Edits to a minibinder against a bacterial DNA-binding transcriptional regulator

The target is a bacterial DNA-binding transcriptional regulator, or possibly one domain of it.

Target sequence: MKIERVLTKKEEKLAEERFYEAIMSLNDVDEYRSFFNDIFTPAEFESIKDRWSVAELLDKGYTYREIKTMTGVSLTTIGRVARFLFDGANGYKVALERIKTNERKN

Starting binder sequence: QDPFEYLLESLLKIGGDDGKKAILAVVMASLRDMAEAAAAGESPAYSDEDDENLTEEDIAAMQAEYMRWFRKYKGLDQ

The predicted pose of the binder on its target:
């Protein structure tokens, strides 16, 4: 068996750091949209966008069935997003709170 | 307006690194959830087949678990 294209640990770390640097370097919606379209498959990017829509609706207090009707996202996935909202790394919750804070400031 | 584009606009208006860190946090939360879904055998394209084995009792239990957390975090249970 021949494996010719295995990245070293150093190369993996550098690639990860450049990914985070790229996200931190982008400055407007068009740049983020272009970058995400480049690095994600269309299905992956749609999944990310749909999950955010679900998280926002959950935060507003809609039921799982209402959210399925509004978004077309499966109940199973809605339940997973809900679990991430209350039991995950809180990325959705932090973003929701920052948006609300920004809206209060005008 | 697209909710995800509204998210990006809103977070970018914060300025500095805080908005961009929040964008990163949302993307990373989504990627973790997608990885967990794939490990559970779920489709990334979402199908009604993902829901086939959910009973009304299952849905009610999932909803109730979330609502306990929701009330706690919104201060409605205090």
């Amino acid at each position: 068996m021949k494996i010719e294209r295995v990245l070293t640990k150093k190369e993996e770390k550098l690639a990860e750091e450049r990914f985070y640097e790229a996200i931190m370097s982008l400055n407007d919606v068009d740049e983020y949209r272009s970058f995400f379209n480049d690095i994600f498959t269309p299905a992956e990017f749609e999944s990310i966008k749909d999950r955010w829509s679900v998280a926002e609706l959950l935060d507003k207090g809609y039921t799982y069935r209402e959210i399925k009707t509004m978004t077309g996202v499966s109940l199973t996935t809605i339940g997973r997003v809900a679990r991430f909202l209350f039991d995950g790394a809180n990325g959705y919750k932090v973003a929701l709170e920052r948006i609300k804070t920004n809206e209060r400031k005008n | 307006q697209d909710p995800f584009e509204y998210l990006l606009e809103s977070l970018l208006k914060i300025g500095g690194d805080d908005g961009k860190k929040a964008i990163l946090a949302v993307v990373m939360a989504s990627l973790r959830d997608m990885a967990e879904a794939a490990a559970a055998g779920e489709s990334p394209a979402y199908s009604d087949e993902d829901d086939e084995n959910l009973t009304e009792e299952d849905i009610a239990a999932m909803q109730a678990e979330y609502m306990r957390w929701f009330r706690k975090y919104k201060g409605l249970d205090q």

All structures and binding effects here are computed predictions, and experiments might show something different.

1. Mutant p.Tyr46His with p.Asp50Asn; predicted target binding preserved relative to the starting design, which serves as the reference. Binder loop residue Tyr46 hydrogen-bonds to target Ser47 and Arg51 and lies against target Asp50, Val73 and Thr77, whereas histidine finds no lasting partner. In binder helix 3, Asn50 keeps the backbone hydrogen bond to target Thr76, which needs no particular side chain. The tyrosine's network appears dispensable, and neither edit is kept.

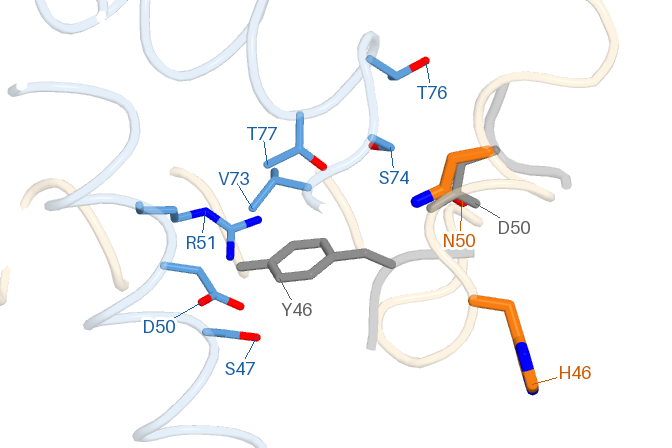
Edits p.Tyr46His and p.Asp50Asn, with old side chains in gray, new ones in orange, and target residues including Ser47, Arg51 and Thr76 in blue. In every panel, a dashed line is a polar contact in that particular model; the text follows the consensus of the predictions, so the two can differ.

2. All told, the p.Leu7Met and p.Lys20Thr mutant is predicted to bind the target about as well as the reference. In binder helix 1, methionine takes over leucine's hydrophobic contacts with target Trp52 and Ile99. In helix 2, threonine still touches target Met24 but gives up lysine's hydrogen bonds to target Asn27 and the backbone of Met24 and Leu26. Those bonds may add little, perhaps because water competes for them. The reference stands.

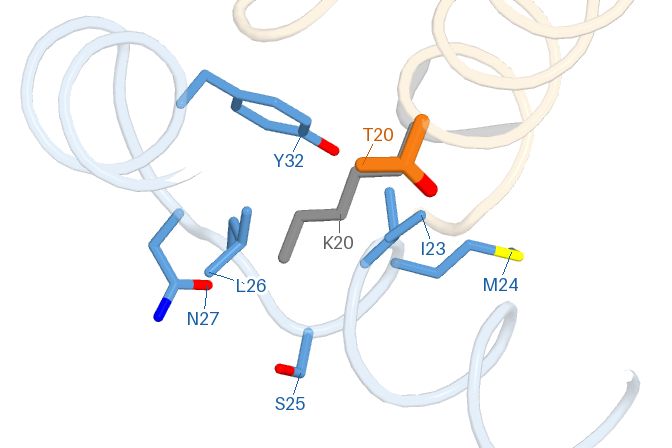
Edit p.Lys20Thr beside target Met24, Leu26 and Asn27.

3. The p.Lys21His and p.Leu24Arg mutant's modelled binding parallels that of the reference. Both edits lie in binder helix 2. His21 stays against target Met24 and adds a hydrogen bond to target Tyr20, while Arg24 retains leucine's contacts with target Tyr20 and Ile23, plausibly through its hydrocarbon stem. The added bond brings no net benefit, and both edits are dropped.

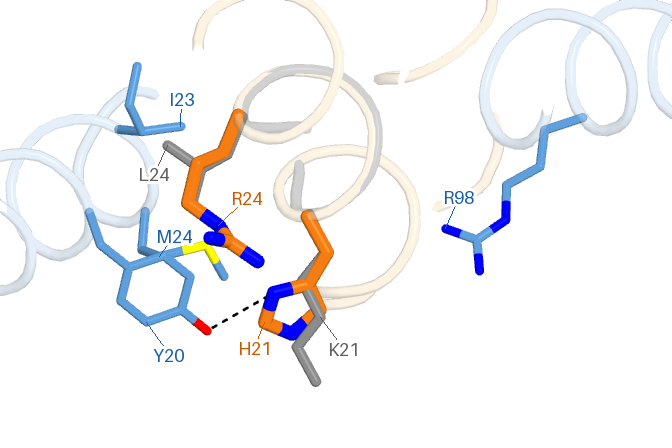
Edits p.Lys21His and p.Leu24Arg with target Tyr20, Ile23 and Met24.

4. Seemingly, the p.Pro3Glu and p.Lys20Val mutant's predicted affinity is lower than the reference's. In binder helix 1, Glu3 loses proline's backbone hydrogen bond to target Trp52 and brings a negative charge near target Glu56. Val20 trades lysine's hydrogen bonds for nonpolar contact with target Ile23 and Met24, and binder Asp2 gains a salt bridge to target Lys49. Because Thr20 sheds the same bonds without evident cost, repulsion at position 3 is a plausible cause, though it is not isolated. Neither edit is kept.

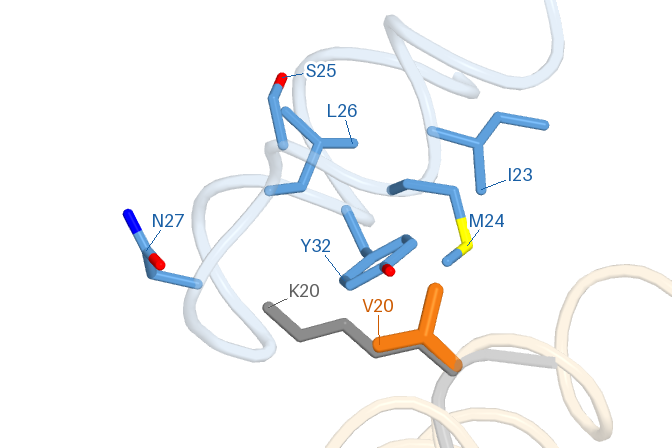
Edit p.Lys20Val near target Ile23, Met24 and Asn27.

5. Engineered into the reference, p.Leu31Phe and p.Tyr66Phe are predicted to loosen binding. In binder helix 2, Phe31 meets target Phe40 as leucine does. In helix 4, Phe66 remains among target Leu58, Tyr64, Ala82 and Leu85 but lacks the hydroxyl that bonds to the Leu58 backbone. Binder Met34 also loses touch with target Glu44 and Arg51. Either extra bulk at 31 or a ring without its polar anchor at 66 could be responsible, and both edits are discarded.

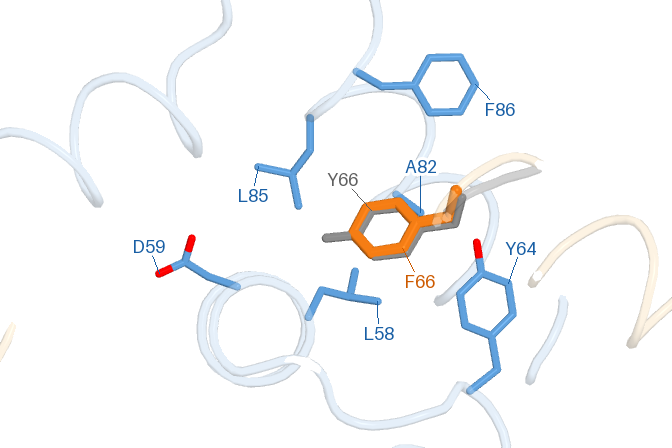
Edit p.Tyr66Phe among target Leu58, Tyr64, Ala82 and Leu85.

6. Mutant p.Leu24Val with p.Glu42Arg; computed target binding preserved. The smaller valine still reaches target Tyr20 and Ile23. In the binder loop, Arg42 replaces a salt bridge to target Arg80 with a pairing of like charges and leaves target Thr76. The contacts do not explain why this reversal is tolerated. The reference is unchanged.

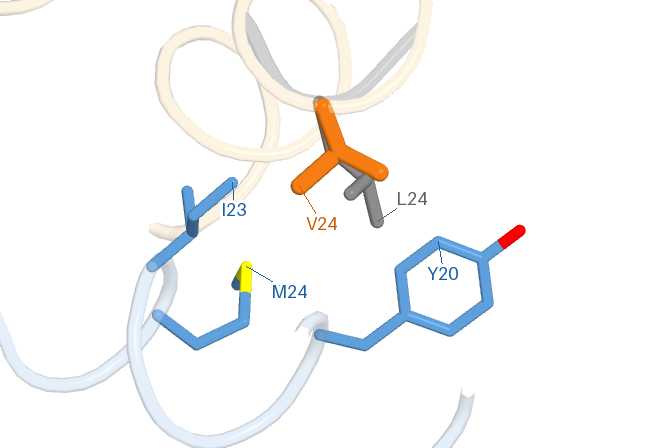
Edit p.Leu24Val facing target Tyr20, Ile23 and Met24.

7. All told, the p.Tyr46Asp mutant is expected to bind much as the reference does. Aspartate leaves target Ser47, Asp50 and Arg51 and instead hydrogen-bonds to target Ser74 and Thr77, whose hydroxyls suit a short carboxylate. This lone edit suggests that the binder loop can exchange one polar network for another at little cost. It is not carried forward.

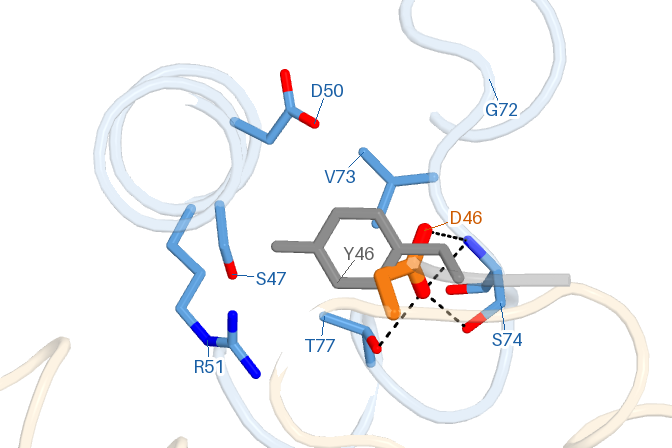
Edit p.Tyr46Asp with target Ser47, Arg51, Ser74 and Thr77.

8. The p.Leu7Met and p.Tyr46His mutant's predicted binding is on a par with the reference's. Binder Met7 again rests against target Trp52 and Ile99. Unlike in mutant 1, His46 finds partners, replacing tyrosine's hydrogen bonds with ones to target Asp50 and the backbone of target Gly72. Similar outcomes with and without these bonds suggest that they count for little here. Neither edit is adopted.

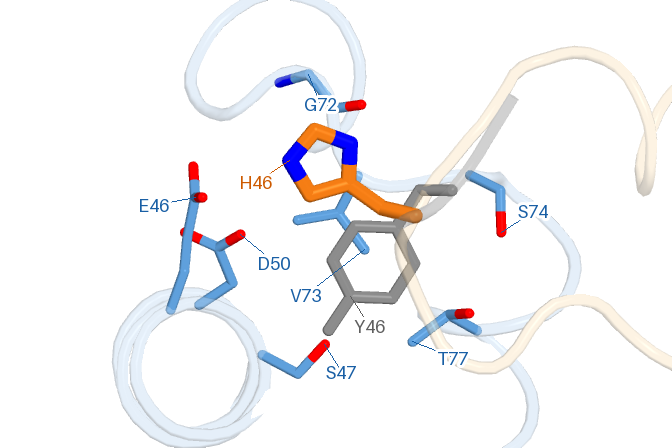
Edit p.Tyr46His beside target Ser47, Asp50 and Gly72.

9. Seemingly, the p.Leu7Phe mutant's computed affinity is about the same as the reference's. The ring keeps leucine's contact with target Trp52 but not with target Ile99, and binder Pro3 loses its backbone bond to that tryptophan. Binder Ala22 meanwhile reaches target Ala95. Position 7 appears to accept hydrophobic side chains of several shapes, and the reference keeps its leucine.

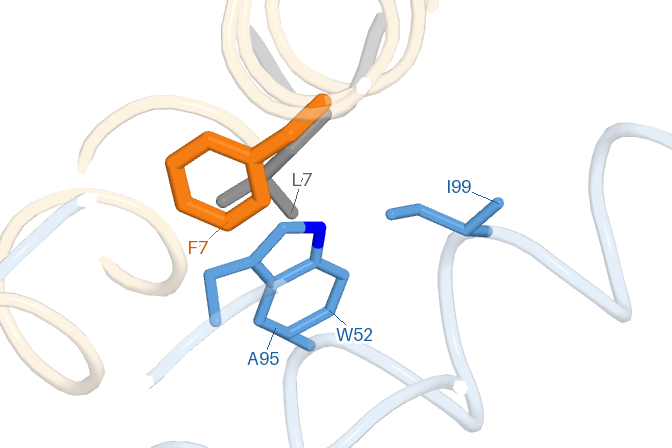
Edit p.Leu7Phe with target Trp52, Ala95 and Ile99.

10. Engineered into the reference, p.Ile14Met and p.Tyr46Asp preserve predicted binding. In binder helix 1, methionine lies along target Arg98 just as isoleucine does, a like-for-like nonpolar exchange. Binder Asp46 again swaps tyrosine's network for hydrogen bonds to target Ser74 and Thr77. Since that edit alone changes little, Met14 seems roughly neutral too. Both are set aside.

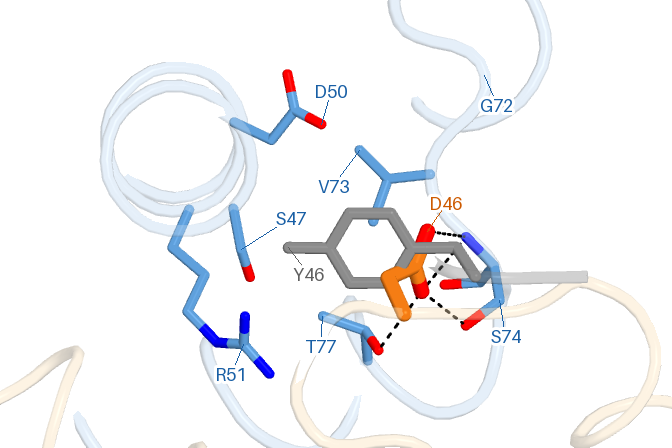
Edit p.Tyr46Asp near target Val73, Ser74 and Thr77.

11. Mutant p.Ile23Val with p.Glu65Phe; predicted target binding diminished. Val23 in binder helix 2 still touches target Tyr32, and Phe65 in helix 4 still touches target Phe86, while binder Arg32 parts from target Phe84. These contacts offer no clear explanation. Valine may fill its space less snugly, or losing glutamate's charge beside a region rich in basic residues may matter. Neither edit is retained.

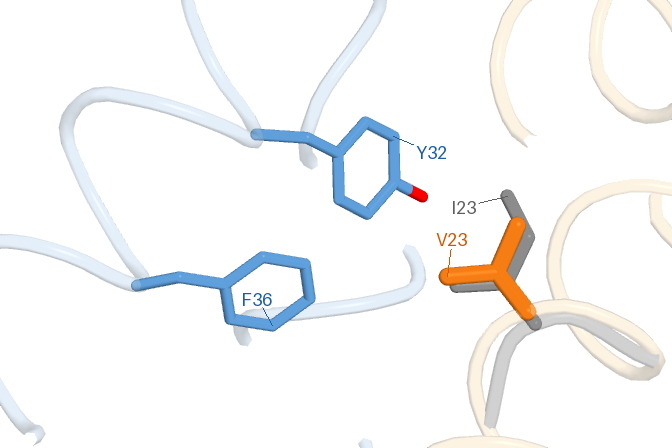
Edit p.Ile23Val beside target Tyr32 and Phe36.

12. All told, the p.Leu7Met and p.Gln63Glu mutant is predicted to bind the target more strongly. Met7 keeps the contacts with target Trp52 and Ile99. In binder helix 4, Gln63 hydrogen-bonds to the backbone of target Tyr64; glutamate extends this to the backbone of target Arg65, while losing contact with target Thr63. A carboxylate is well suited to accepting bonds from neighboring backbone amides. The neutral results of mutants 2 and 8, which also carry Met7, hint at a role for Glu63, but neither edit is tested alone. The pair becomes the reference.

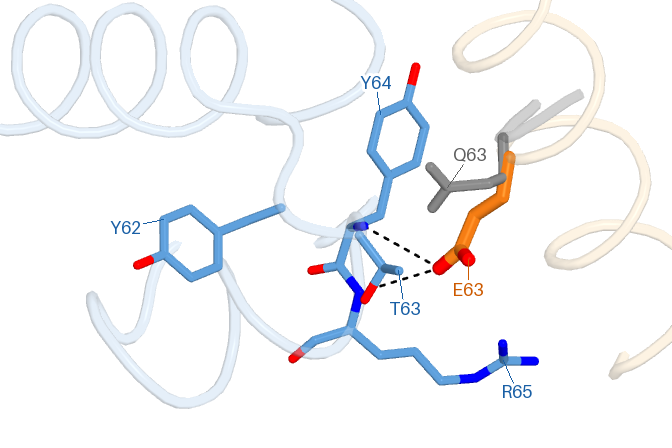
Edit p.Gln63Glu with target Thr63, Tyr64 and Arg65.

13. The p.Tyr66Arg mutant's modelled binding outperforms that of the new reference. There, binder Tyr66 bonds to the backbone of target Leu58 and Tyr62 and also touches target Gly61, Tyr64 and Phe86. Arginine gives up those bonds and lies along target Thr63 and Tyr64. Elsewhere in helix 4, binder Met62, Glu63 and Tyr73 gain contacts with target Leu75, Thr63 and Asp59, respectively. The benefit may therefore come from how the whole helix settles. Arg66 joins the reference.

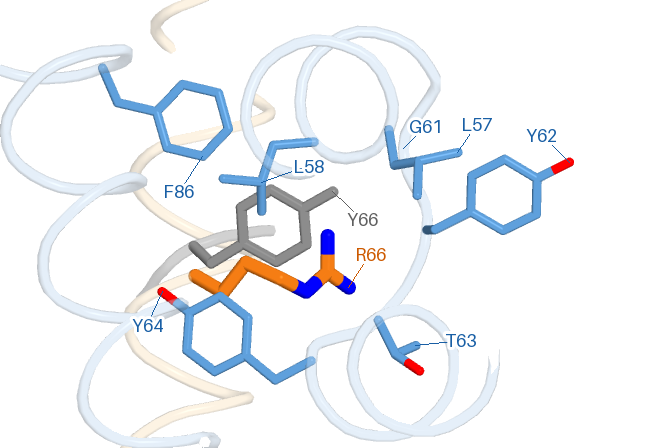
Edit p.Tyr66Arg among target Leu58, Tyr62, Thr63 and Tyr64.

14. Seemingly, the p.Phe70His mutant's predicted affinity is lower than that of the updated reference. Phe70, in binder helix 4, covers target Lys60, Gly61 and Phe86. Histidine loses the lysine contact and adds a hydrogen bond to the backbone of target Asp59. A smaller, more polar ring probably covers this surface less well, and its bond may not repay the cost of shedding water. Phenylalanine stays.

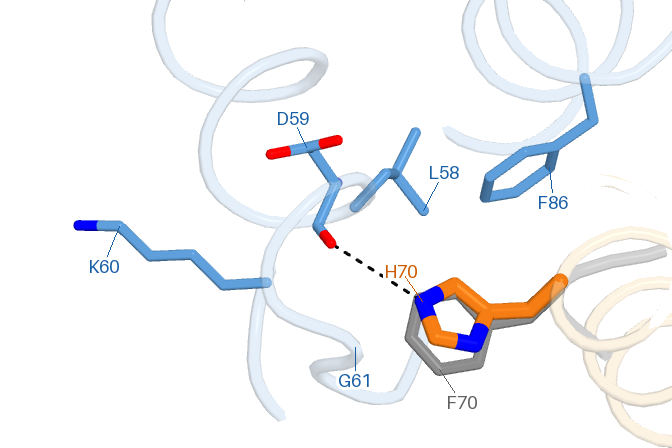
Edit p.Phe70His with target Asp59, Lys60, Gly61 and Phe86.

15. Engineered into the reference, p.Phe70Tyr is expected to preserve binding. Tyrosine stays against target Gly61 and Phe86 and, like histidine, loses target Lys60. That loss alone is thus unlikely to explain mutant 14, and a six-membered aromatic ring looks like the more useful feature. The edit is not kept.

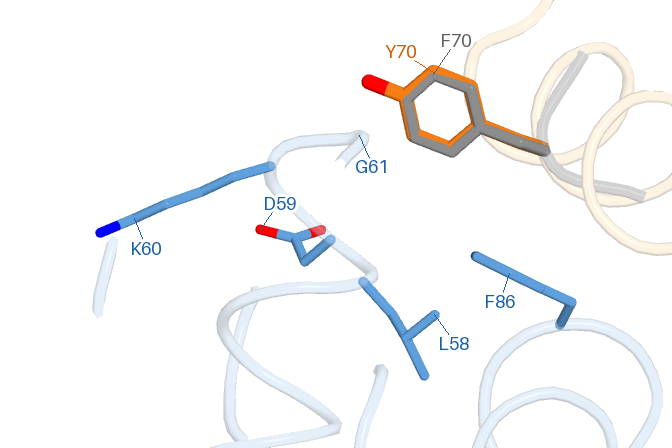
Edit p.Phe70Tyr beside target Lys60, Gly61 and Phe86.

16. Mutant p.Asp33Ser with p.Tyr46His; predicted target binding enhanced. In binder helix 2, Ser33 replaces salt bridges to target Arg51 and Arg80 with a hydrogen bond to Arg51, and still touches target Phe84. Binder Tyr46 contacts only target Gly72 in this reference, whereas histidine bonds to that residue's backbone and to target Asp50. Binder Ser30 also gains contact with target Arg51 and hydrogen bonds with target Ile48 and Tyr92. The smaller Ser33 may let helix 2 sit closer while His46 secures the loop, but their shares cannot be separated. Both are kept.

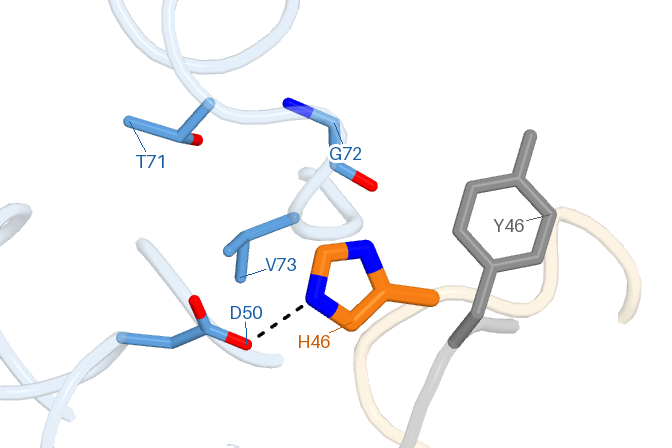
Edit p.Tyr46His with target Asp50, Thr71, Gly72 and Val73.

The best design overall is mutant 16, which carries p.Leu7Met, p.Asp33Ser, p.Tyr46His, p.Gln63Glu and p.Tyr66Arg. It is predicted to bind far better than the starting design, and its interface is modelled with confidence.

Final binder sequence: QDPFEYMLESLLKIGGDDGKKAILAVVMASLRSMAEAAAAGESPAHSDEDDENLTEEDIAAMEAERMRWFRKYKGLDQ

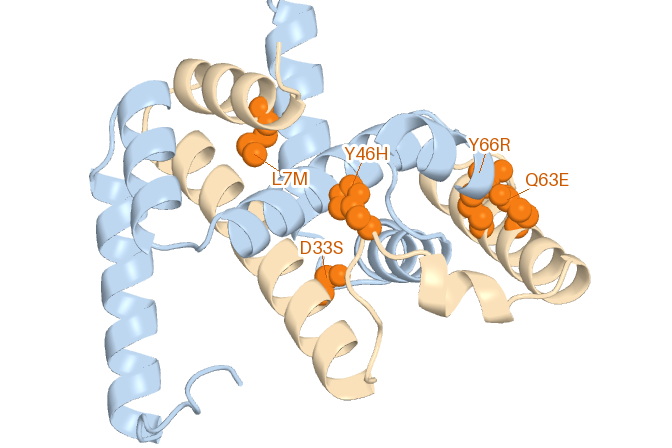
The whole final complex, with the target in pale blue, the binder in pale orange and side chains that differ from the start as orange spheres.

The predictions favor a binder with a hydrophobic face on helices 1 and 2. Binder Phe4 sits among target Phe36, Phe45, Ile48 and Trp52, while binder Ile23, Val27 and Leu31 meet target Tyr32, Phe36 and Phe40. The case for Phe4 and Val27 rests on structure alone, as neither is edited. Binder position 7 accepts leucine, methionine or phenylalanine, and positions 14, 21, 24, 42 and 46 tolerate the substitutions tried.

The predicted gains come with glutamate at binder position 63 facing the target backbone at Tyr64, introduced alongside Met7; with arginine at 66 along target Thr63 and Tyr64, the only gain traced to a single edit; and with a small polar serine at 33 paired with histidine at 46. Position 70 is best served by phenylalanine or tyrosine over target Gly61 and Phe86.

The predictions argue against histidine at 70 and against three pairs whose members remain unseparated: p.Pro3Glu with p.Lys20Val, which puts an acid near target Glu56; p.Leu31Phe with p.Tyr66Phe; and p.Ile23Val with p.Glu65Phe. Overall, they seem to favor side chains that let the helices fit closely, and an added hydrogen bond is not enough by itself.